# Nanobody design against an AsnC family transcriptional regulator

A methionine on one of the target's helices marks this site, its flexible, nonpolar side chain lying among other hydrophobic residues near a β-strand. The target is a bacterial transcriptional regulator of the AsnC family, and the binder is a nanobody (VHH). All structures and binding outcomes here are computed predictions, not measurements.

Target sequence: MTNKIDSYDHVLLAAIQDDARLSQSELGERANLSTAAVNRRLKQLAKDGVIERYTANINPKSLGYGLTIVAEVKAESERADLLDEMREGFRACRQIQQCYYVTGDCDFVLIFLVQDMDQYVELTRRLFHGNNNVKAFKTLVVMDRVKAGMHVPVDKSGERS

Starting nanobody: EVQLVESGGGVVQPGGSLRLSCAASGFTFSSYIMHWVRQAPGKGPEWVSSIFWNGKIILYADSVKGRFTISRDNSKNTLYLQMNSLRPEDTALYYCARTRGITIGPDGSLSLPDYSSQGTLVTVSS

Computed backbone of the complex, before any changes:
């Protein structure tokens, strides 16, 4: 069995990442594949974990989430149990859209979607001030969401361009 | 060549009002969070208020909420502090400052930004 992603798969991945509601017939036209071949390839890509899941992108402002905030968090201790506890707390917080354990001058970078500054302040009390392993944090309020998303760059032909 | 120049200080009786101004030059004023900091005689500096670049997010220290109003005019590169219902405890040298980020303390107050201006003196005496 091969897990290689060929040029046909690249066309399918690029297309569905842009619009997951495209029909198998439309995908077949773009990739020069039969509907049956599209279906088989998409099932295999999902089985292999190349396609993790299908989701919708929701406009945060439409649901009252008018603020995006970047928090840079420094841990007091690098003990594995304390860091795992921090990860679990961050993972469970609905307002944290992204959480990265990073190199550099801080240990975690968090991307929050919040309704207002009062909501964020309350979250800092629970997540940061209420955690003994949080040494310090810095708040960067996003002025403009220039580009936000989880898209993976995919060349339609399977070649780098 | 960053310059922040405060003005509008003076002597006032308790219950009175003053309006402070901070004229900014040498940087893109509309891209910064602006702050007021004060330092009473013989005491350490204290954060007073902050206003975000577009004027839509405003924060106050508990000690001044309801009495002070921070504002900014990005077309004039000027920060303001309207101080009403002044108390002797408000006597201090007032400074303005700028930052790109903030640090929020457990009580919702902000950590002190760096400041290097001369400030403007407010004296509230009975």
């Amino acid at each position: 069995m091969t897990n290689k992603i060929d040029s046909y798969d690249h066309v399918l991945l690029a297309a569905i990442q842009d619009d997951a509601r495209l029909s198998q017939s439309e995908l077949g036209e773009r990739a020069n594949l039969s509907t049956a071949a599209v279906n088989r390839r998409l099932k295999q890509l999902a089985k292999d974990g190349v396609i993790e899941r299908y989701t919708a992108n929701i406009n945060p402002k439409s649901l009252g989430y008018g603020l995006t905030i970047v928090a840079e968090v420094k841990a007091e201790s690098e003990r594995a149990d304390l860091l795992d506890e921090m990860r679990e707390g961050f993972r469970a917080c609905r307002q944290i859209q992204q959480c990265y354990y990073v190199t550099g001058d801080c240990d975690f970078v968090l991307i929050f979607l919040v309704q207002d500054m009062d909501q964020y302040v309350e979250l800092t009390r629970r997540l940061f001030h209420g955690n003994n392993n949080v040494k310090a944090f810095k708040t960067l309020v996003v002025m403009d969401r220039v580009k936000a998303g989880m898209h993976v760059p995919v060349d339609k032909s399977g070649e780098r361009s | 060549e960053v310059q922040l120049v405060e003005s509008g200080g003076g002597v006032v009786q308790p219950g009175g009002s003053l309006r402070l101004s901070c004229a900014a030059s040498g940087f893109t004023f509309s891209s910064y969070i602006m702050h007021w900091v004060r330092q009473a005689p013989g005491k350490g500096p204290e954060w007073v208020s902050s206003i975000f670049w577009n004027g839509k997010i405003i924060l106050y220290a508990d000690s001044v909420k309801g009495r002070f109003t921070i504002s900014r005019d990005n077309s004039k590169n000027t920060l303001y502090l309207q101080m009403n219902s002044l108390r002797p405890e408000d006597t201090a040298l007032y400074y303005c400052a700028r930052t790109r980020g903030i640090t929020i303390g457990p009580d919702g107050s902000l950590s002190l930004p760096d400041y290097s201006s001369q400030g403007t003196l407010v004296t509230v005496s009975s």

Numbering is sequential along each chain and follows no antibody scheme. Each design adds one mutation to the parent, meaning the best design so far.

At the start, the nanobody's CDR3 loop bridges strand and helix. Its Ile102 pairs with the backbone of target Thr139, while its Ile104 and Pro106 meet the helical stretch from Met117 to His129. In CDR2, Phe52 touches target Val141, Trp53 covers Val141 through Met143, and Ile57 rests against Leu67 and Met117.

## CDR3 and CDR2 across the strand and helix

The first design carries I102N and is far less likely to bind than the starting nanobody, by the model. Binder Ile102 lies against target Thr139 and shares a main-chain hydrogen bond with it, whereas the asparagine design cannot be placed with confidence. Asparagine could form the same backbone bond, so the likely problem is a polar amide in a spot that favors a nonpolar side chain.

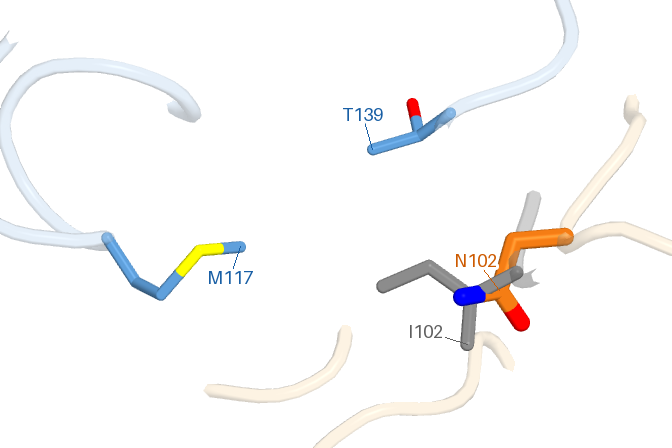
I102N beside target Met117 and Thr139, with the old side chain in gray, the new one in orange and target residues in blue. Throughout, dashed lines are the polar contacts of just the one model drawn; only those that persist from model to model count as bonds in the text.

W53Y, in CDR2, is expected to hurt badly. The parent's tryptophan spreads over target Val141, Val142 and Met143, where the strand runs into a loop. With tyrosine, no reliable complex emerges. Aromatic character alone seems insufficient, perhaps because a single ring covers less of this hydrophobic patch than an indole does.

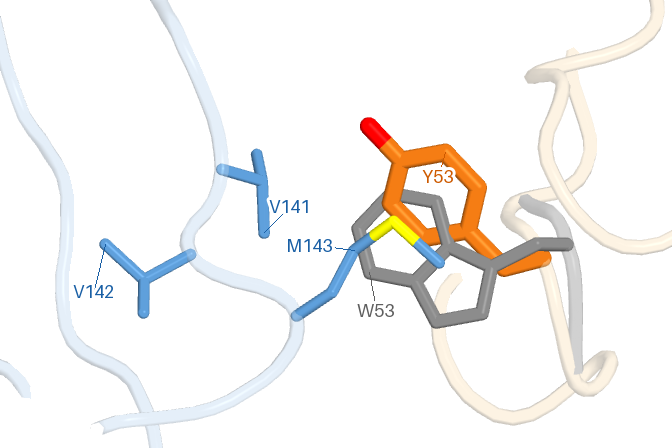
W53Y with target Val141, Val142 and Met143.

The I104Y design underperforms by a wide margin in silico. Binder Ile104 nestles among Met117, Tyr120 and Val121 on the target helix, and its backbone hydrogen-bonds to His129. The mutant's position on the target is uncertain. A long, rigid phenol may simply not fit the space that isoleucine occupies.

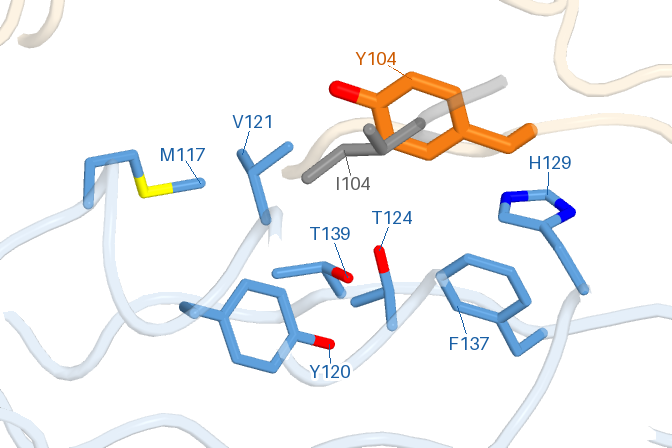
I104Y overlaid on the parent's pose, among target residues including Met117, Tyr120, Val121 and His129.

With I102F, the nanobody is more likely to bind, by the model, and this design becomes the parent. Phenylalanine keeps both the contact and the backbone hydrogen bond with target Thr139, and it also reaches Met117 and Val141. The larger nonpolar ring appears to fill space between strand and helix. Elsewhere, binder Leu59 now meets target Met117, and binder Thr103 gains a hydrogen bond to the backbone of target Phe137.

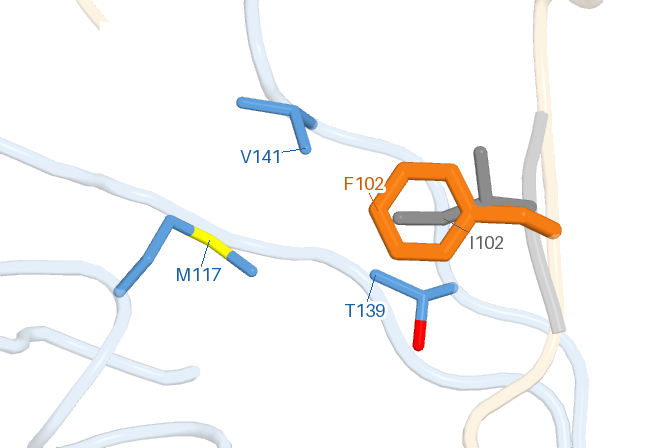
I102F with target Met117, Thr139 and Val141.

F102R, at the same position, is expected to hurt severely. Where the phenyl ring joins target Met117, Thr139 and Val141, arginine leaves the model without a dependable arrangement of the two proteins. Arginine has ample reach, but its charged tip is presumably costly to bury among these largely nonpolar neighbors.

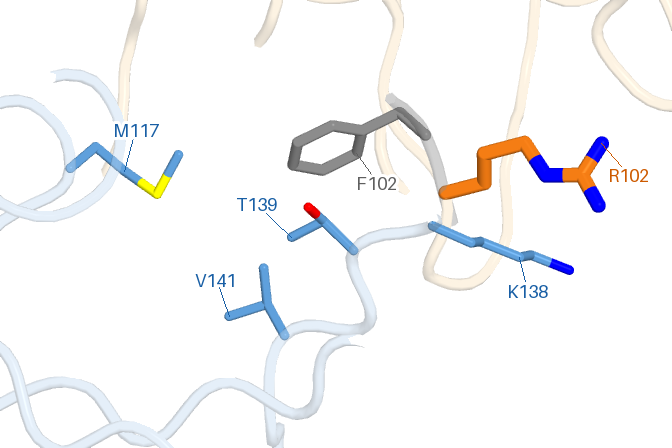
F102R overlaid on the parent's pose, with target Met117, Lys138, Thr139 and Val141.

The design with I57W underperforms the parent in silico. Isoleucine and tryptophan both touch target Leu67, so the added bulk finds no new partner. Over in CDR3, the backbone of binder Pro106 loses its hydrogen bond to target Arg125. The large ring may shift how the nanobody sits, although the contacts do not establish this as the cause.

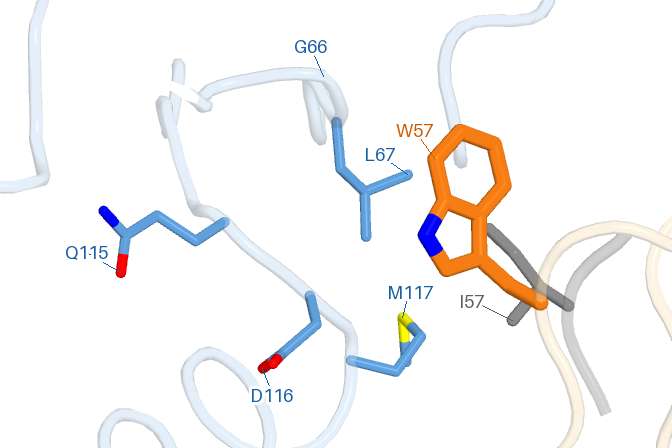
I57W near target Gly66, Leu67, Gln115, Asp116 and Met117.

By the model, T103I makes binding much less likely. Binder Thr103 hydrogen-bonds to the backbone of target Phe137, and the isoleucine design has no well-defined docking position. Isoleucine keeps threonine's branched shape but lacks its hydroxyl, so it cannot make that side-chain bond. This one comparison cannot say whether the missing bond or the fit of the new side chain is responsible.

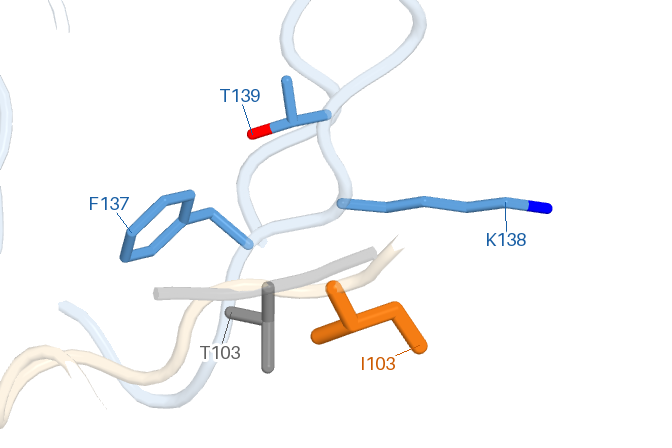
T103I beside target Phe137, Lys138 and Thr139.

Back in CDR2, W53K underperforms heavily in silico. The indole that covers target Val141, Val142 and Met143 gives way to a slender, charged chain, and the predicted complex becomes unreliable. As with tyrosine, the probable shortfall is in broad nonpolar surface, and these target side chains offer lysine no opposite charge.

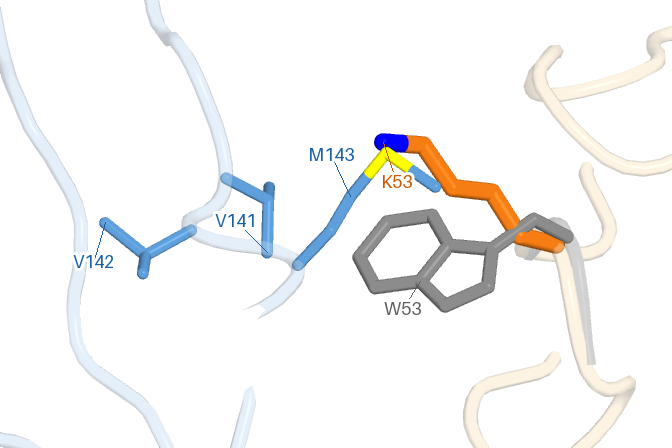
W53K overlaid on the parent's pose, with target Val141, Val142 and Met143.

## The target strand around Lys138

G101F is expected to help, and it joins Phe102 in the parent. Binder Gly101, having no side chain, only grazes target Lys138, Thr139 and Leu140. Phenylalanine makes a definite contact with Lys138. Although lysine ends in a charge, its stem is a run of methylene groups, which plausibly gives the ring a surface to lie on.

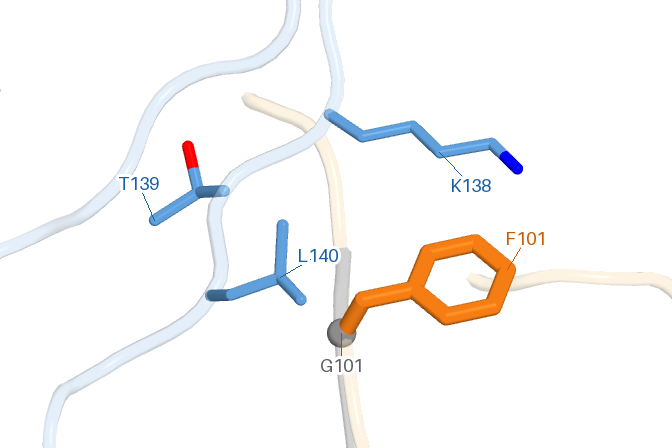
G101F with target Lys138, Thr139 and Leu140.

The T103Y design outperforms that parent in silico and is carried forward. Binder residue 103 trades its hydrogen bond to the backbone of target Phe137 for packing against Phe137 and Lys138. The bond is therefore dispensable, at least with Phe101 present, and its loss alone is a weak explanation for T103I. A flat ring may lie along this part of the strand in a way that a short, branched side chain cannot.

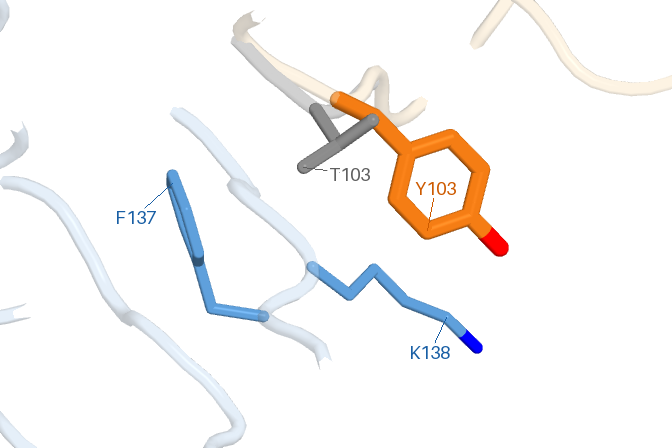
T103Y with target Phe137 and Lys138.

## The rim: CDR1 and the CDR3 residues near target His129

I33L, a conservative mutation in CDR1, leaves the nanobody far less likely to bind, by the model. Binder Ile33 has no consistent contact with the target, yet the leucine design cannot be docked with any certainty. The contacts do not explain this. One possibility is that Ile33 supports the neighboring binding loops.

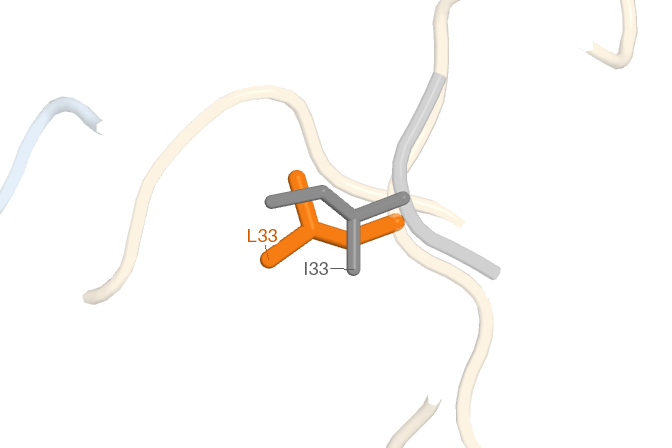
I33L in the nanobody, with no target residue close enough to be drawn.

G105L performs about the same as the parent in silico, so glycine stays. Either residue hydrogen-bonds to target His129 through its backbone, and the leucine side chain adds no contact. Binder Ile57 loses touch with target Met117, at no evident net cost. The position probably tolerates leucine because its interaction comes from the main chain.

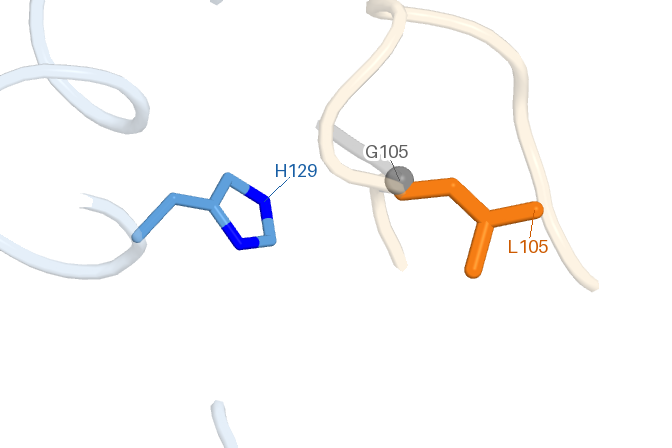
G105L beside target His129.

In CDR1 again, S31V is expected to hurt a great deal. Binder Ser31 just brushes target Met143, and valine makes no lasting contact, while binder Phe101 picks up target Leu140. Such small changes do not account for so large an effect. Valine might disturb the loop's shape or sit poorly in solvent, but both ideas are conjecture.

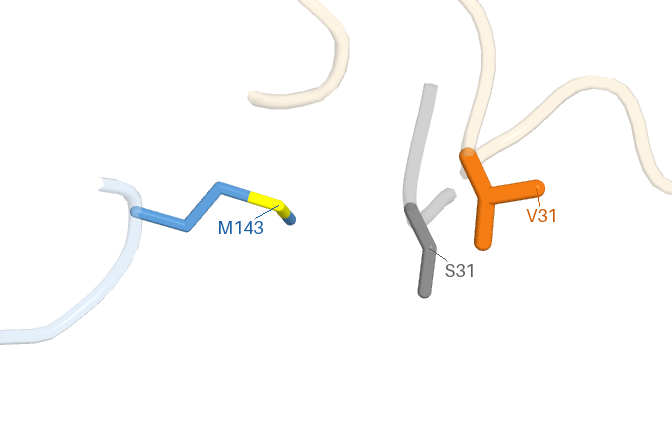
S31V near target Met143.

## The hydrophobic surface from target Tyr120 to Met143

The I104L design falls far short of the parent in silico. Binder Ile104 now sits against target Tyr120, Val121 and Phe137, still with its backbone bond to His129, and the leucine version yields no trustworthy complex. The two side chains match in size and differ in where they branch. Together with I104Y, this suggests that the position depends on shape as well as hydrophobicity.

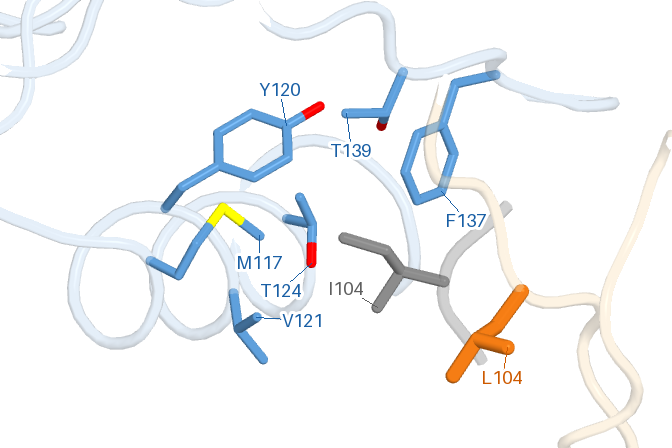
I104L overlaid on the parent's pose, among target residues including Tyr120, Val121 and Phe137.

With F102S, binding is much less likely, by the model. The mutation removes the ring that touches target Met117, Thr139 and Val141, and the nanobody's placement becomes doubtful. Serine, asparagine and arginine span a wide range of sizes and all fare poorly here, which points to a need for nonpolar bulk.

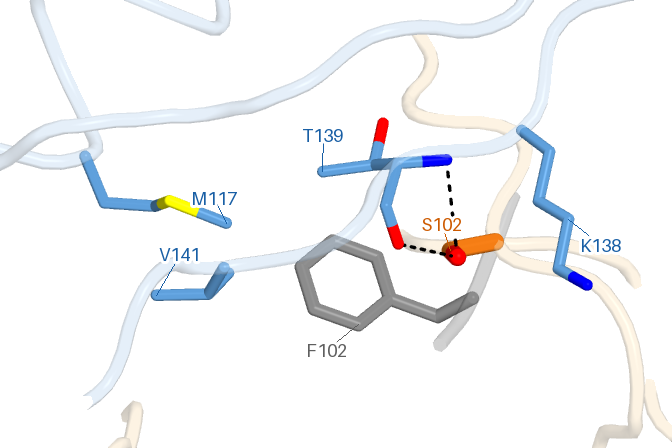
F102S with target Met117, Lys138, Thr139 and Val141.

W53I is expected to hurt greatly. The parent's indole spans target Val141, Val142 and Met143, but the model settles on no convincing binding mode with isoleucine. Because isoleucine is strongly hydrophobic, the result suggests that this patch needs the breadth and flatness of tryptophan too.

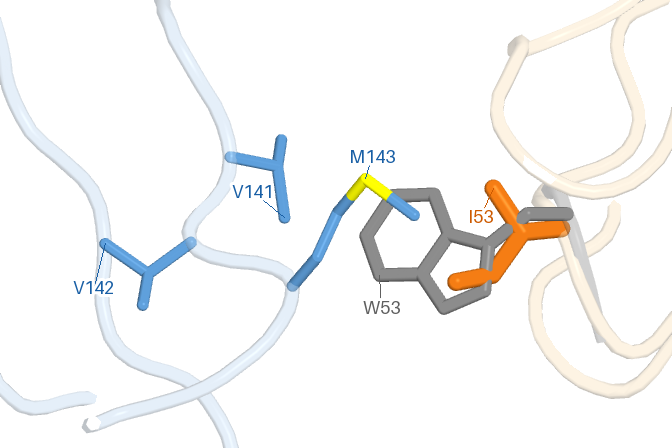
W53I overlaid on the parent's pose, with target Val141, Val142 and Met143.

The W53P design underperforms sharply in silico. Proline keeps the contact with target Met143 but gives up Val141 and Val142, and binder Phe52 and Ile57 both come away from target Met117. Its small ring covers less of the patch, consistent with the other replacements for Trp53, and its constrained backbone may also reshape CDR2.

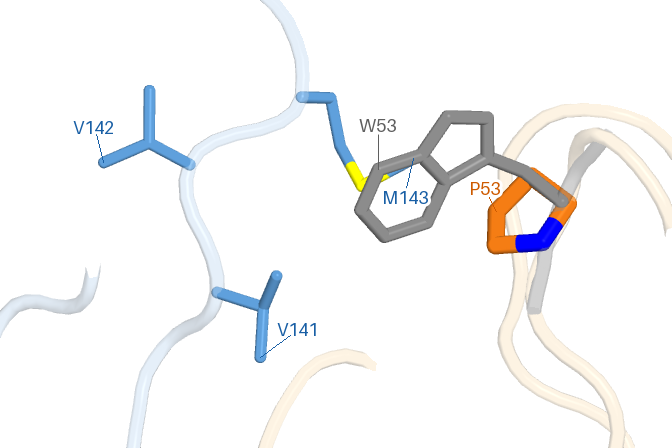
W53P with target Val141, Val142 and Met143.

## The whole interface

The best design combines G101F, I102F and T103Y. By the model, it is far more likely to bind than the starting nanobody, and its interface is predicted with confidence.

Final nanobody: EVQLVESGGGVVQPGGSLRLSCAASGFTFSSYIMHWVRQAPGKGPEWVSSIFWNGKIILYADSVKGRFTISRDNSKNTLYLQMNSLRPEDTALYYCARTRFFYIGPDGSLSLPDYSSQGTLVTVSS

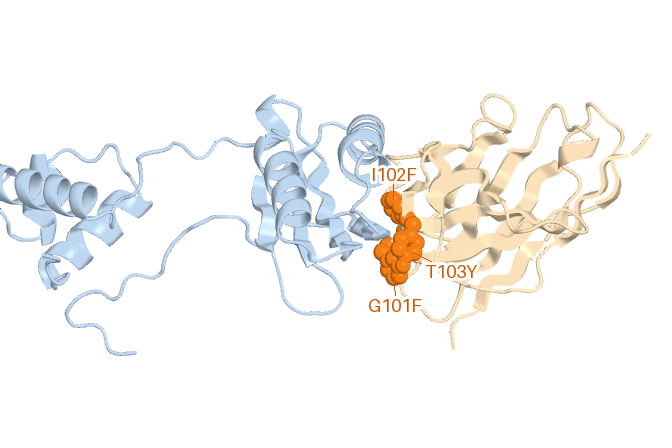
The final complex, with the target in pale blue, the nanobody in pale orange and the side chains changed by G101F, I102F and T103Y as orange spheres.

The predictions favor a largely hydrophobic binder with a run of aromatic residues along the target strand. Binder Phe102 pairs with the backbone of target Thr139 while its ring reaches Met117 and Val141. On either side, binder Phe101 lies against target Lys138, and binder Tyr103 against Phe137 and Lys138. Toward the helix, isoleucine is the preferred residue at binder position 104, fitting against target Tyr120, Val121 and Phe137. The backbones of binder residues 104 and 105 hydrogen-bond to target His129, with Pro106 alongside, and position 105 accepts either glycine or leucine.

In CDR2, the predictions favor tryptophan at position 53 to cover target Val141, Val142 and Met143. Binder Phe52, Ile57 and Leu59 gather around target Met117, with Ile57 also touching Leu67.

They disfavor polar or charged residues at binder position 102, smaller side chains at 53, tryptophan at 57, isoleucine at 103, and leucine or tyrosine at 104. They also favor keeping Ser31 and Ile33 in CDR1, where even modest mutations are expected to hurt badly despite little direct contact with the target.